User: The target is a bacterial protein annotated as Pathogenicity locus.

Target sequence: MIRQKEVVKDFQRIPGVGKSIAQDLWDMGFRSVSELENGNPDALYQGLCDLKGCQVDRCMLYVFRCAVYFASESSPDPELLKWWNWKD

Starting antibody Fv, numbered sequentially along each chain: VH: QVQLQQSGPRLVRPSQTLSLTCAISGDSSSAILIIWSWIRQSPSRGLEWLGRTFLRRKGKDDYAVSVKSRITVNPDTSRNQFTLQLNSVTPEDTALYYCARKAYTVDTPNSGFDYWGQGTLVTVSS VL: QSALTQPASVSGSPGQSITISCTGTSSEIGDLKFISWYQQHPDKAPKVLLYEVSKRPSGVSSRFSGSKSGNTASLTISGLQAEDQADYHCSSRARNFKWVFGGGTKLTVL

In silico complex, binder last:
Amino acid sequence: MIRQKEVVKDFQRIPGVGKSIAQDLWDMGFRSVSELENGNPDALYQGLCDLKGCQVDRCMLYVFRCAVYFASESSPDPELLKWWNWKD
Amino acid sequence: QVQLQQSGPRLVRPSQTLSLTCAISGDSSSAILIIWSWIRQSPSRGLEWLGRTFLRRKGKDDYAVSVKSRITVNPDTSRNQFTLQLNSVTPEDTALYYCARKAYTVDTPNSGFDYWGQGTLVTVSS
Amino acid sequence: QSALTQPASVSGSPGQSITISCTGTSSEIGDLKFISWYQQHPDKAPKVLLYEVSKRPSGVSSRFSGSKSGNTASLTISGLQAEDQADYHCSSRARNFKWVFGGGTKLTVL
């Protein structure tokens, strides 16, 4: 059985993901960090905007780029764990 | 690979509630998020988005301003379907009603309304 | 009144190119990315032709192209064919995150 509190806590291991963003991932239907592996950051960002019915701060796109990298990479570059380095 | 099958009555009397069901079949496991909508079509107004919901997700339902006071779109996750309820109908609600899907997937960040039900012509008349 | 304005009808001859316009406010079109176009033959459900202004789903002919300038989105059909005779609808996810449609355009192929 998956407990929401434990999963939301585990999501917070992702750089730039605090309690609020971790809850957003849960509300989107994610139940583990590994489910973000090889994800699409643009689809995550736009999906979150639609889920909330409003434009979310663009920094969330950068956080999602970093999150997908974090979930996908077994030996991550420390500079790429800084979400602000994913801005365009 | 996704199919939307609509059901519900085709004739509704004024002041009653219009109820339609959209049953979903096929595999959507690649989708990050799916938005399920009702859209209607009439000769006078063309296509008109009415509202949306989510299945298996905790998202904000939303509705068109023109029907907001009378409409509910309800998910039924256990039956993999969603419903439209439109209260206090008048002849102006006579239209061809569609359910439709919009998805965010890994390959297609925004698909448009890519799957539509077969349509249900609902007539509101005494 | 429709939120998006399309011409009621357009016509063209086989082999020609035609363009259907879709105009809205800055909150409906502007710099927004989620503009889509649908083709609808009689007694059929709409079929998505373009999404994100100009992207084509798999199976949609490259004869269909899209663009946007200012508050106007455009659908261009090149090499017009008899089977292109249909209704065409534009749609946008407006800034308030509600979807809006144009009034539709009837294309006649002469």
């Amino acid at each position: 059985m998956i407990r929401q509190k434990e999963v939301v806590k585990d999501f917070q291991r992702i750089p730039g993901v605090g309690k609020s963003i971790a809850q957003d991932l849960w509300d989107m239907g994610f139940r583990s960090v590994s489910e973000l592996e090889n994800g699409n950051p643009d689809a995550l960002y736009q999906g979150l905007c639609d889920l909330k019915g409003c434009q979310v701060d663009r920094c969330m796109l950068y956080v999602f780029r970093c999150a997908v990298y974090f979930a996908s990479e077994s030996s991550p570059d420390p500079e790429l764990l800084k979400w602000w380095n994913w801005k365009d | 690979q996704v199919q939307l099958q609509q059901s519900g009555p085709r004739l509704v009397r004024p002041s009653q509630t219009l109820s339609l069901t959209c049953a979903i079949s096929g595999d959507s496991s690649s989708a990050i998020l799916i938005i399920w909508s009702w859209i209607r079509q009439s000769p006078s107004r063309g296509l008109e988005w009415l509202g949306r919901t989510f299945l298996r997700r905790k998202g904000k339902d939303d509705y068109a301003v023109s029907v907001k006071s009378r409409i509910t779109v309800n998910p039924d996750t256990s039956r993999n379907q969603f419903t439209l309820q439109l209260n206090s109908v008048t002849p102006e609600d006579t239209a061809l009603y569609y359910c439709a899907r919009k998805a965010y997937t890994v390959d297609t960040p925004n698909s448009g309304f890519d799957y539509w039900g077969q349509g249900t012509l609902v007539t509101v008349s005494s | 009144q429709s939120a998006l304005t399309q011409p009621a009808s357009v016509s063209g001859s086989p082999g020609q190119s035609i363009t259907i316009s879709c105009t809205g406010t800055s909150s409906e079109i502007g710099d927004l990315k989620f503009i889509s176009w649908y083709q609808q033959h009689p007694d059929k459900a709409p079929k998505v032709l373009l999404y994100e202004v100009s992207k084509r789903p798999s199976g949609v002919s490259s004869r269909f192209s899209g663009s946007k300038s200012g508050n106007t989105a455009s659908l261009t059909i090149s090499g017009l064919q008899a089977e292109d005779q249909a209704d065409y609808h534009c749609s946008s996810r407006a800034r308030n995150f509600k979807w809006v449609f144009g009034g539709g355009t009837k294309l006649t192929v002469l």

Reply: All structures and binding effects here are computed predictions, untested by experiment.

User: Does the design with VH R52Q and VL F97L gain or lose affinity relative to the starting template?

Reply: It is predicted to lose a great deal. In the template, VH Arg52 in CDR-H2 hydrogen-bonds to the backbone of target Asp50, while VL Phe97 in CDR-L3 rests against target Cys49, Asp50 and the Gly53 to Gln55 loop. The variant cannot be placed reliably on the target, so neither mutation can be singled out.

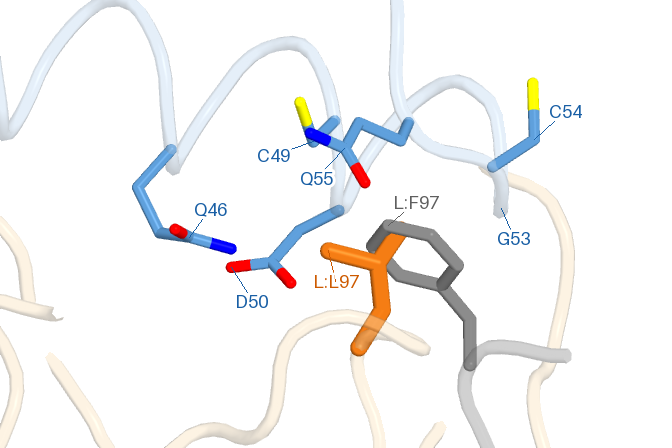
VL F97L is shown with the old side chain in gray, the new one in orange and target residues, including Cys49, Asp50 and Gln55, in blue. Dashes in these pictures mark polar contacts in a single prediction; a bond that most other predictions lack is treated as absent in the text.

User: Is VH I32F worth pursuing for binding?

Reply: Yes, it is predicted to bind far better. VH Ile32 in CDR-H1 touches only Phe30 on the target, whereas phenylalanine also reaches target Ala43 and Leu44. The larger ring probably fills this hydrophobic patch more completely. This design becomes the template.

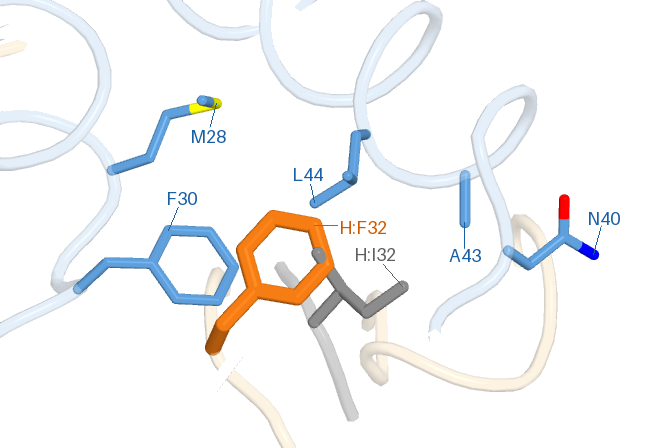
VH I32F is shown with target Met28, Phe30, Ala43 and Leu44.

User: If we make VL F97R, do we lose affinity?

Reply: Yes, predicted affinity falls. The arginine hydrogen-bonds to target Gln46 and Gln55 and forms a salt bridge with Asp50, but it gives up target Gly53, and VL Arg93 loses its own bridge to that aspartate. The new charge seems to compete with an existing partner while sacrificing nonpolar packing. VL Phe97 stays.

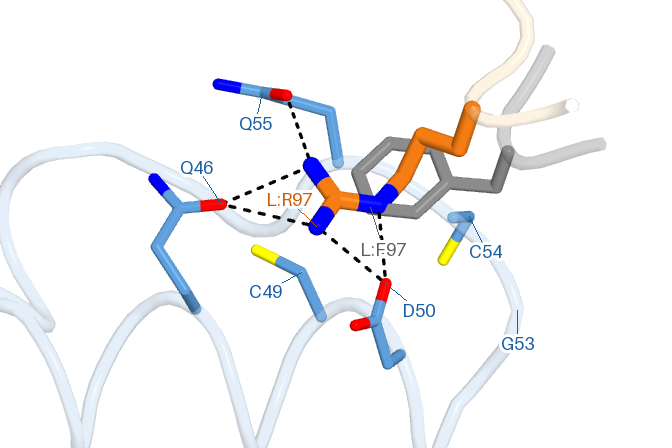
VL F97R is shown with target Gln46, Asp50 and Gln55.

User: Before I put VH G59Y with VL R93Y on the order sheet, does the pair hurt binding?

Reply: Yes, modelled binding suffers badly. VH Gly59 in CDR-H2 only grazes target Leu51, but VL Arg93 in CDR-L3 hydrogen-bonds to target Gln46 and pairs with Asp50. No dependable pose emerges with the tyrosines. Lost charge or added bulk could be responsible, and neither mutation is kept.

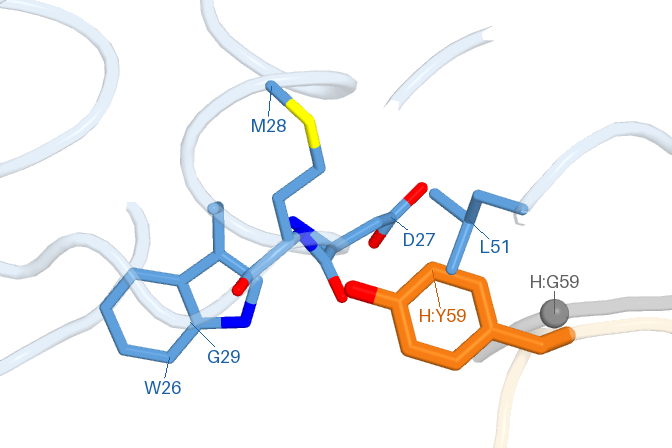
VH G59Y is laid onto the template's pose near target Asp27, Met28 and Leu51.

User: Do VH K102R and VH N110D leave the target bound more firmly than the template does?

Reply: Yes, more firmly, according to the prediction. Neither original CDR-H3 residue has a steady target contact. VH Arg102 now forms a salt bridge with target Asp50, as does VH Arg52, and VH Asp107 gains a backbone hydrogen bond to target Asn40. VH Asp110 finds no steady partner, so the arginine looks the likelier contributor, though the two are not separated. Both enter the template.

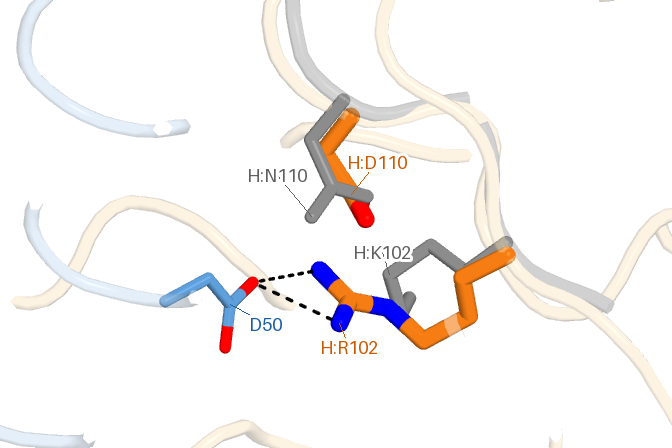
VH K102R and VH N110D are shown with target Asp50.

User: Does VH L33Y with VH K58F gain or lose affinity?

Reply: It is expected to lose heavily. VH Leu33 in CDR-H1 lies against target Gly47 and Leu51, while VH Lys58 in CDR-H2 just brushes target Asp27 and Leu51. An aromatic ring may be too bulky against that helix, but the variant's placement is too uncertain to tell. The template stands.

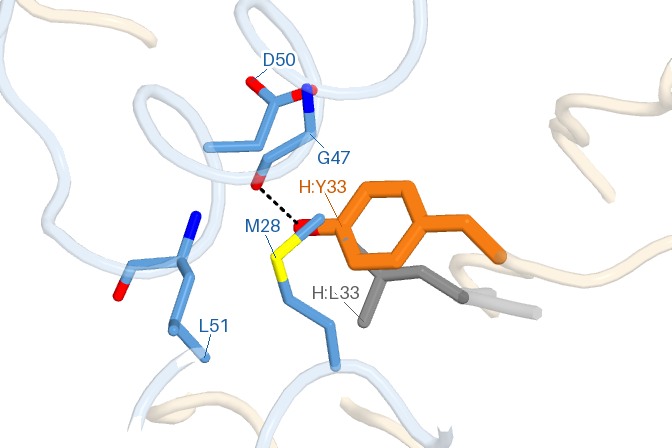
VH L33Y is shown with target Gly47, Asp50 and Leu51.

User: Is VH L33P alone worth pursuing?

Reply: No, it is predicted to bind far worse and is dropped. There is again no trustworthy pose. Proline cannot offer leucine's reach toward target Gly47 and Leu51, and its constrained backbone may distort CDR-H1.

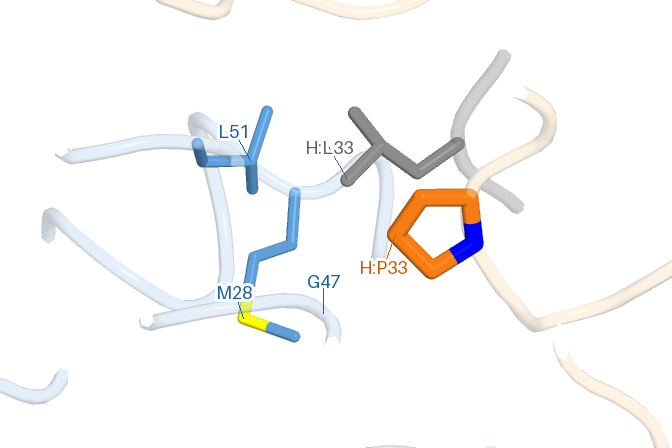
VH L33P is shown with target Met28, Gly47 and Leu51.

User: If we make VH R102K and VL R93K, do we lose affinity?

Reply: Yes, computed affinity falls sharply. VH Lys102 loses the salt bridge to target Asp50, and so does VH Arg52. VL Lys93 keeps its bridge but drops the hydrogen bond to target Gln46. Positive charge alone appears insufficient, perhaps because arginine's broad guanidinium group can bond in more directions within a plane. Both arginines stay, although their separate shares are unknown.

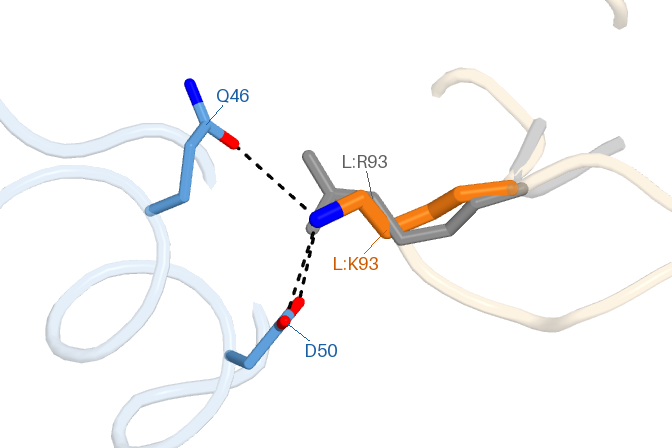
VL R93K is shown with target Gln46 and Asp50.

User: Before I order VH R57Q, does it hurt binding?

Reply: No, it is predicted to be essentially neutral. VH Arg57 in CDR-H2 hydrogen-bonds to the backbone of target Met28 and touches Gly29, but sits near the like-charged target Arg31. Glutamine only rests against target Met28, while VH Lys58 gains a backbone bond to target Asp27. The gains and losses plausibly cancel, and the template is unchanged.

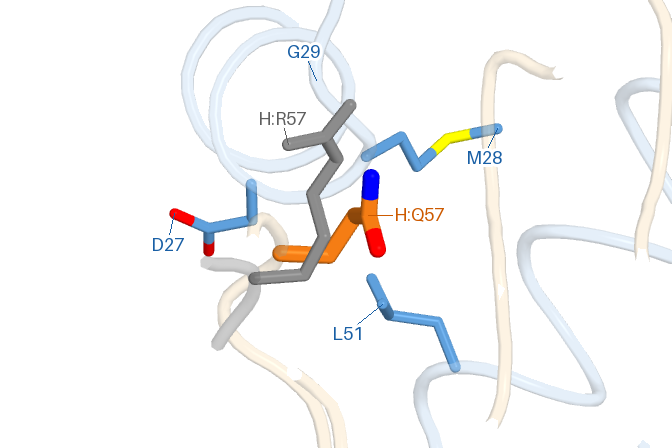
VH R57Q is shown with target Asp27, Met28 and Gly29.

User: Do VH Y104Q and VL N96Y leave the target bound more firmly?

Reply: No, much less firmly in the model. VH Tyr104 in CDR-H3 lies across target Gln46, Gly47 and Asp50, hydrogen-bonding to the Gln46 backbone and to Asp50. Glutamine keeps only the latter bond, and the salt bridges from VH Arg52 and VH Arg102 disappear. VL position 96 in CDR-L3 skims target Gly53 either way, so the missing ring is the likelier cause, though it is not isolated. Neither mutation is kept.

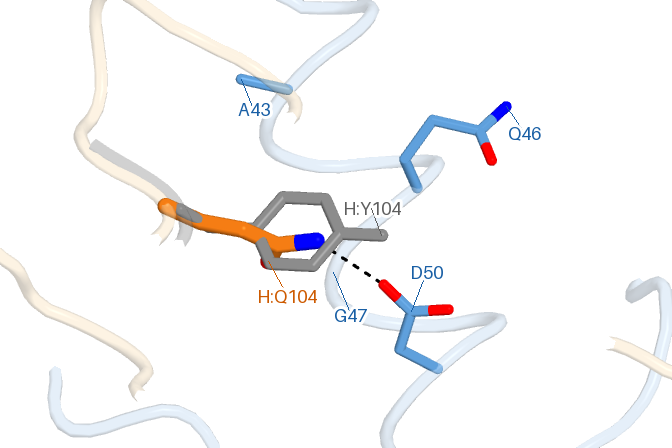
VH Y104Q is shown with target Gln46, Gly47 and Asp50.

User: Does VL K33R with VL N96Q gain or lose affinity?

Reply: Neither gain nor loss is predicted. In CDR-L1, arginine makes the same salt bridge to target Asp42 as lysine, and VL Gln96 remains at the fringe of target Gly53. VL Arg93 loses its bridge to target Asp50, and the contacts do not explain why that carries no evident cost. The template stays as it is.

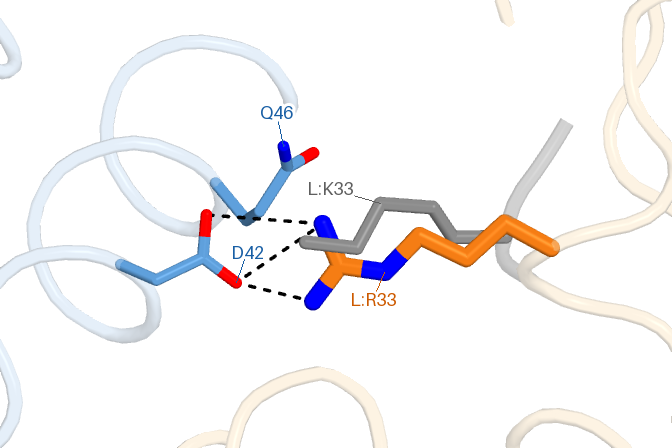
VL K33R is shown with target Asp42 and Gln46.

User: Is VH R57N with VL F97I worth pursuing?

Reply: Yes, it is predicted to bind better. VH Asn57 hydrogen-bonds to the backbone of target Asp27 as well as Met28, without placing a positive charge near target Arg31. VH Lys58 also gains a backbone bond to target Asp27. VL Ile97 covers the same target residues as phenylalanine. A short, neutral amide may suit this stretch of backbone, but either mutation could contribute. Both join the template.

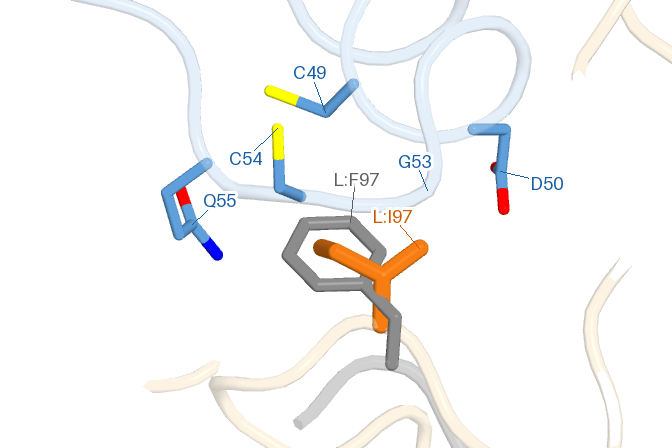
VL F97I is shown with target Cys49, Asp50 and Gly53 to Gln55.

User: If we make VH R52N and VL I97V, do we lose affinity?

Reply: Yes, predicted affinity drops steeply. VH Asn52, apparently too short to reach, loses both the backbone hydrogen bond and the salt bridge to target Asp50. VL Val97 still touches target Cys49, Cys54 and Gln55, but no longer Asp50 or Gly53. This pair alone cannot apportion the loss, and the template stands.

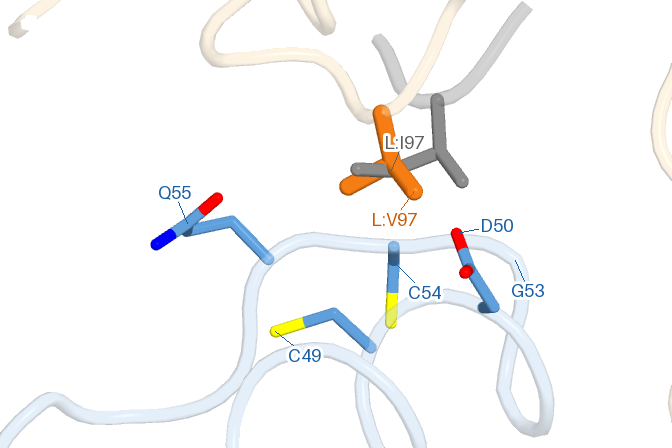
VL I97V is shown with target Cys49, Cys54 and Gln55.

User: Before VH K58S goes on the order sheet, does it hurt binding?

Reply: No, the expected effect is essentially neutral. Serine touches target Asp27 and bonds to it backbone to backbone, just as lysine does. That bond needs no particular side chain, which probably explains the tolerance. The template keeps lysine.

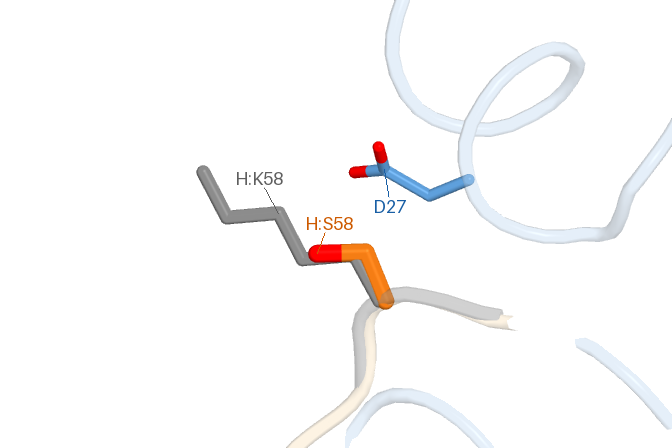
VH K58S is shown with target Asp27.

User: Does VH F54R leave the target bound more firmly?

Reply: No, far less firmly in the prediction. VH Phe54 in CDR-H2 sits against target Leu51, which arginine hardly contacts. The backbone bonds from VH Lys58 to target Asp27 and from VH Lys60 to target Leu51 also vanish. The ring probably both covers the leucine and steadies the loop, so it stays.

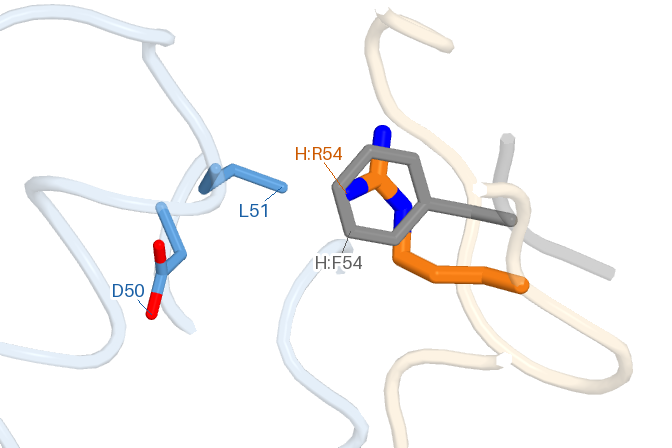
VH F54R is shown with target Asp50 and Leu51.

User: Does VL I97V alone gain or lose affinity?

Reply: Neither, as predicted affinity is about the same. Valine gives up target Cys49 but retains Asp50 and Gly53 to Gln55. VL Arg95 loses a backbone bond to target Gln55 and VH Arg52 loses its salt bridge, without evident cost. This points to VH R52N as the main cause of the earlier paired loss, probably through more than that bridge alone. The template keeps isoleucine.

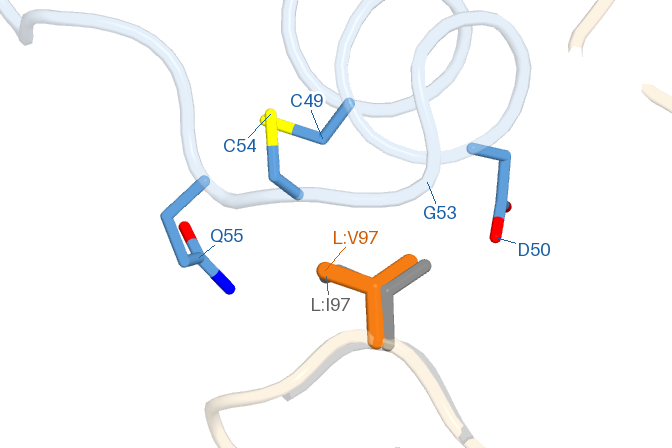
VL I97V is shown with target Asp50 and Gly53 to Gln55.

User: Which design is best overall?

Reply: It is the one carrying VH I32F, R57N, K102R and N110D with VL F97I. It is predicted to bind far better than the start, and its interface is modelled with confidence.

Its sequence: VH: QVQLQQSGPRLVRPSQTLSLTCAISGDSSSAFLIIWSWIRQSPSRGLEWLGRTFLRNKGKDDYAVSVKSRITVNPDTSRNQFTLQLNSVTPEDTALYYCARRAYTVDTPDSGFDYWGQGTLVTVSS VL: QSALTQPASVSGSPGQSITISCTGTSSEIGDLKFISWYQQHPDKAPKVLLYEVSKRPSGVSSRFSGSKSGNTASLTISGLQAEDQADYHCSSRARNIKWVFGGGTKLTVL

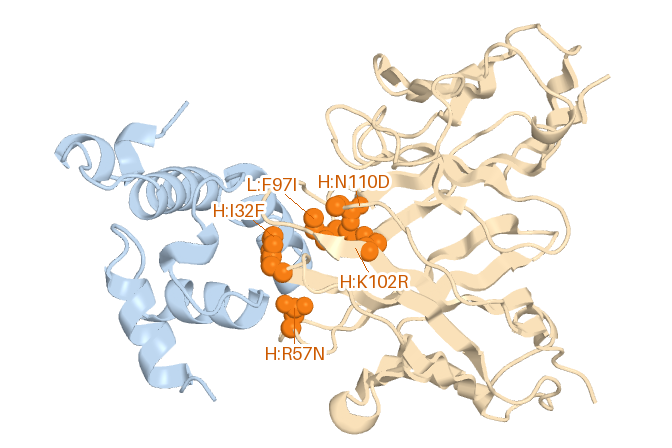
The whole complex shows the target in pale blue, the binder in pale orange and the side chains that differ from the start as orange spheres.

User: What does this target want from a binder?

Reply: The predictions favor surrounding target Asp50 with arginines at VH 52, VH 102 and VL 93, plus a tyrosine at VH 104 that both covers the helix and hydrogen-bonds to it. Every design replacing one of these fares much worse, even with lysines, though each carries two mutations.

Around that polar center, they favor hydrophobic side chains: phenylalanine at VH 32 for target Met28, Phe30 and Leu44, leucine at VH 33 against target Gly47, and phenylalanine at VH 54 on target Leu51. Isoleucine and valine serve about equally at VL 97, beside the target's Gly53 to Gln55 loop.

The edges look more forgiving. VH 57 accepts a neutral amide, with asparagine in the best design, VH 58 takes lysine or serine, and VL 33 pairs with target Asp42 as lysine or arginine. The predictions argue against proline at VH 33, arginine at the nonpolar contacts of VH 54 and VL 97, and shorter side chains in the arginine and tyrosine cluster around target Asp50.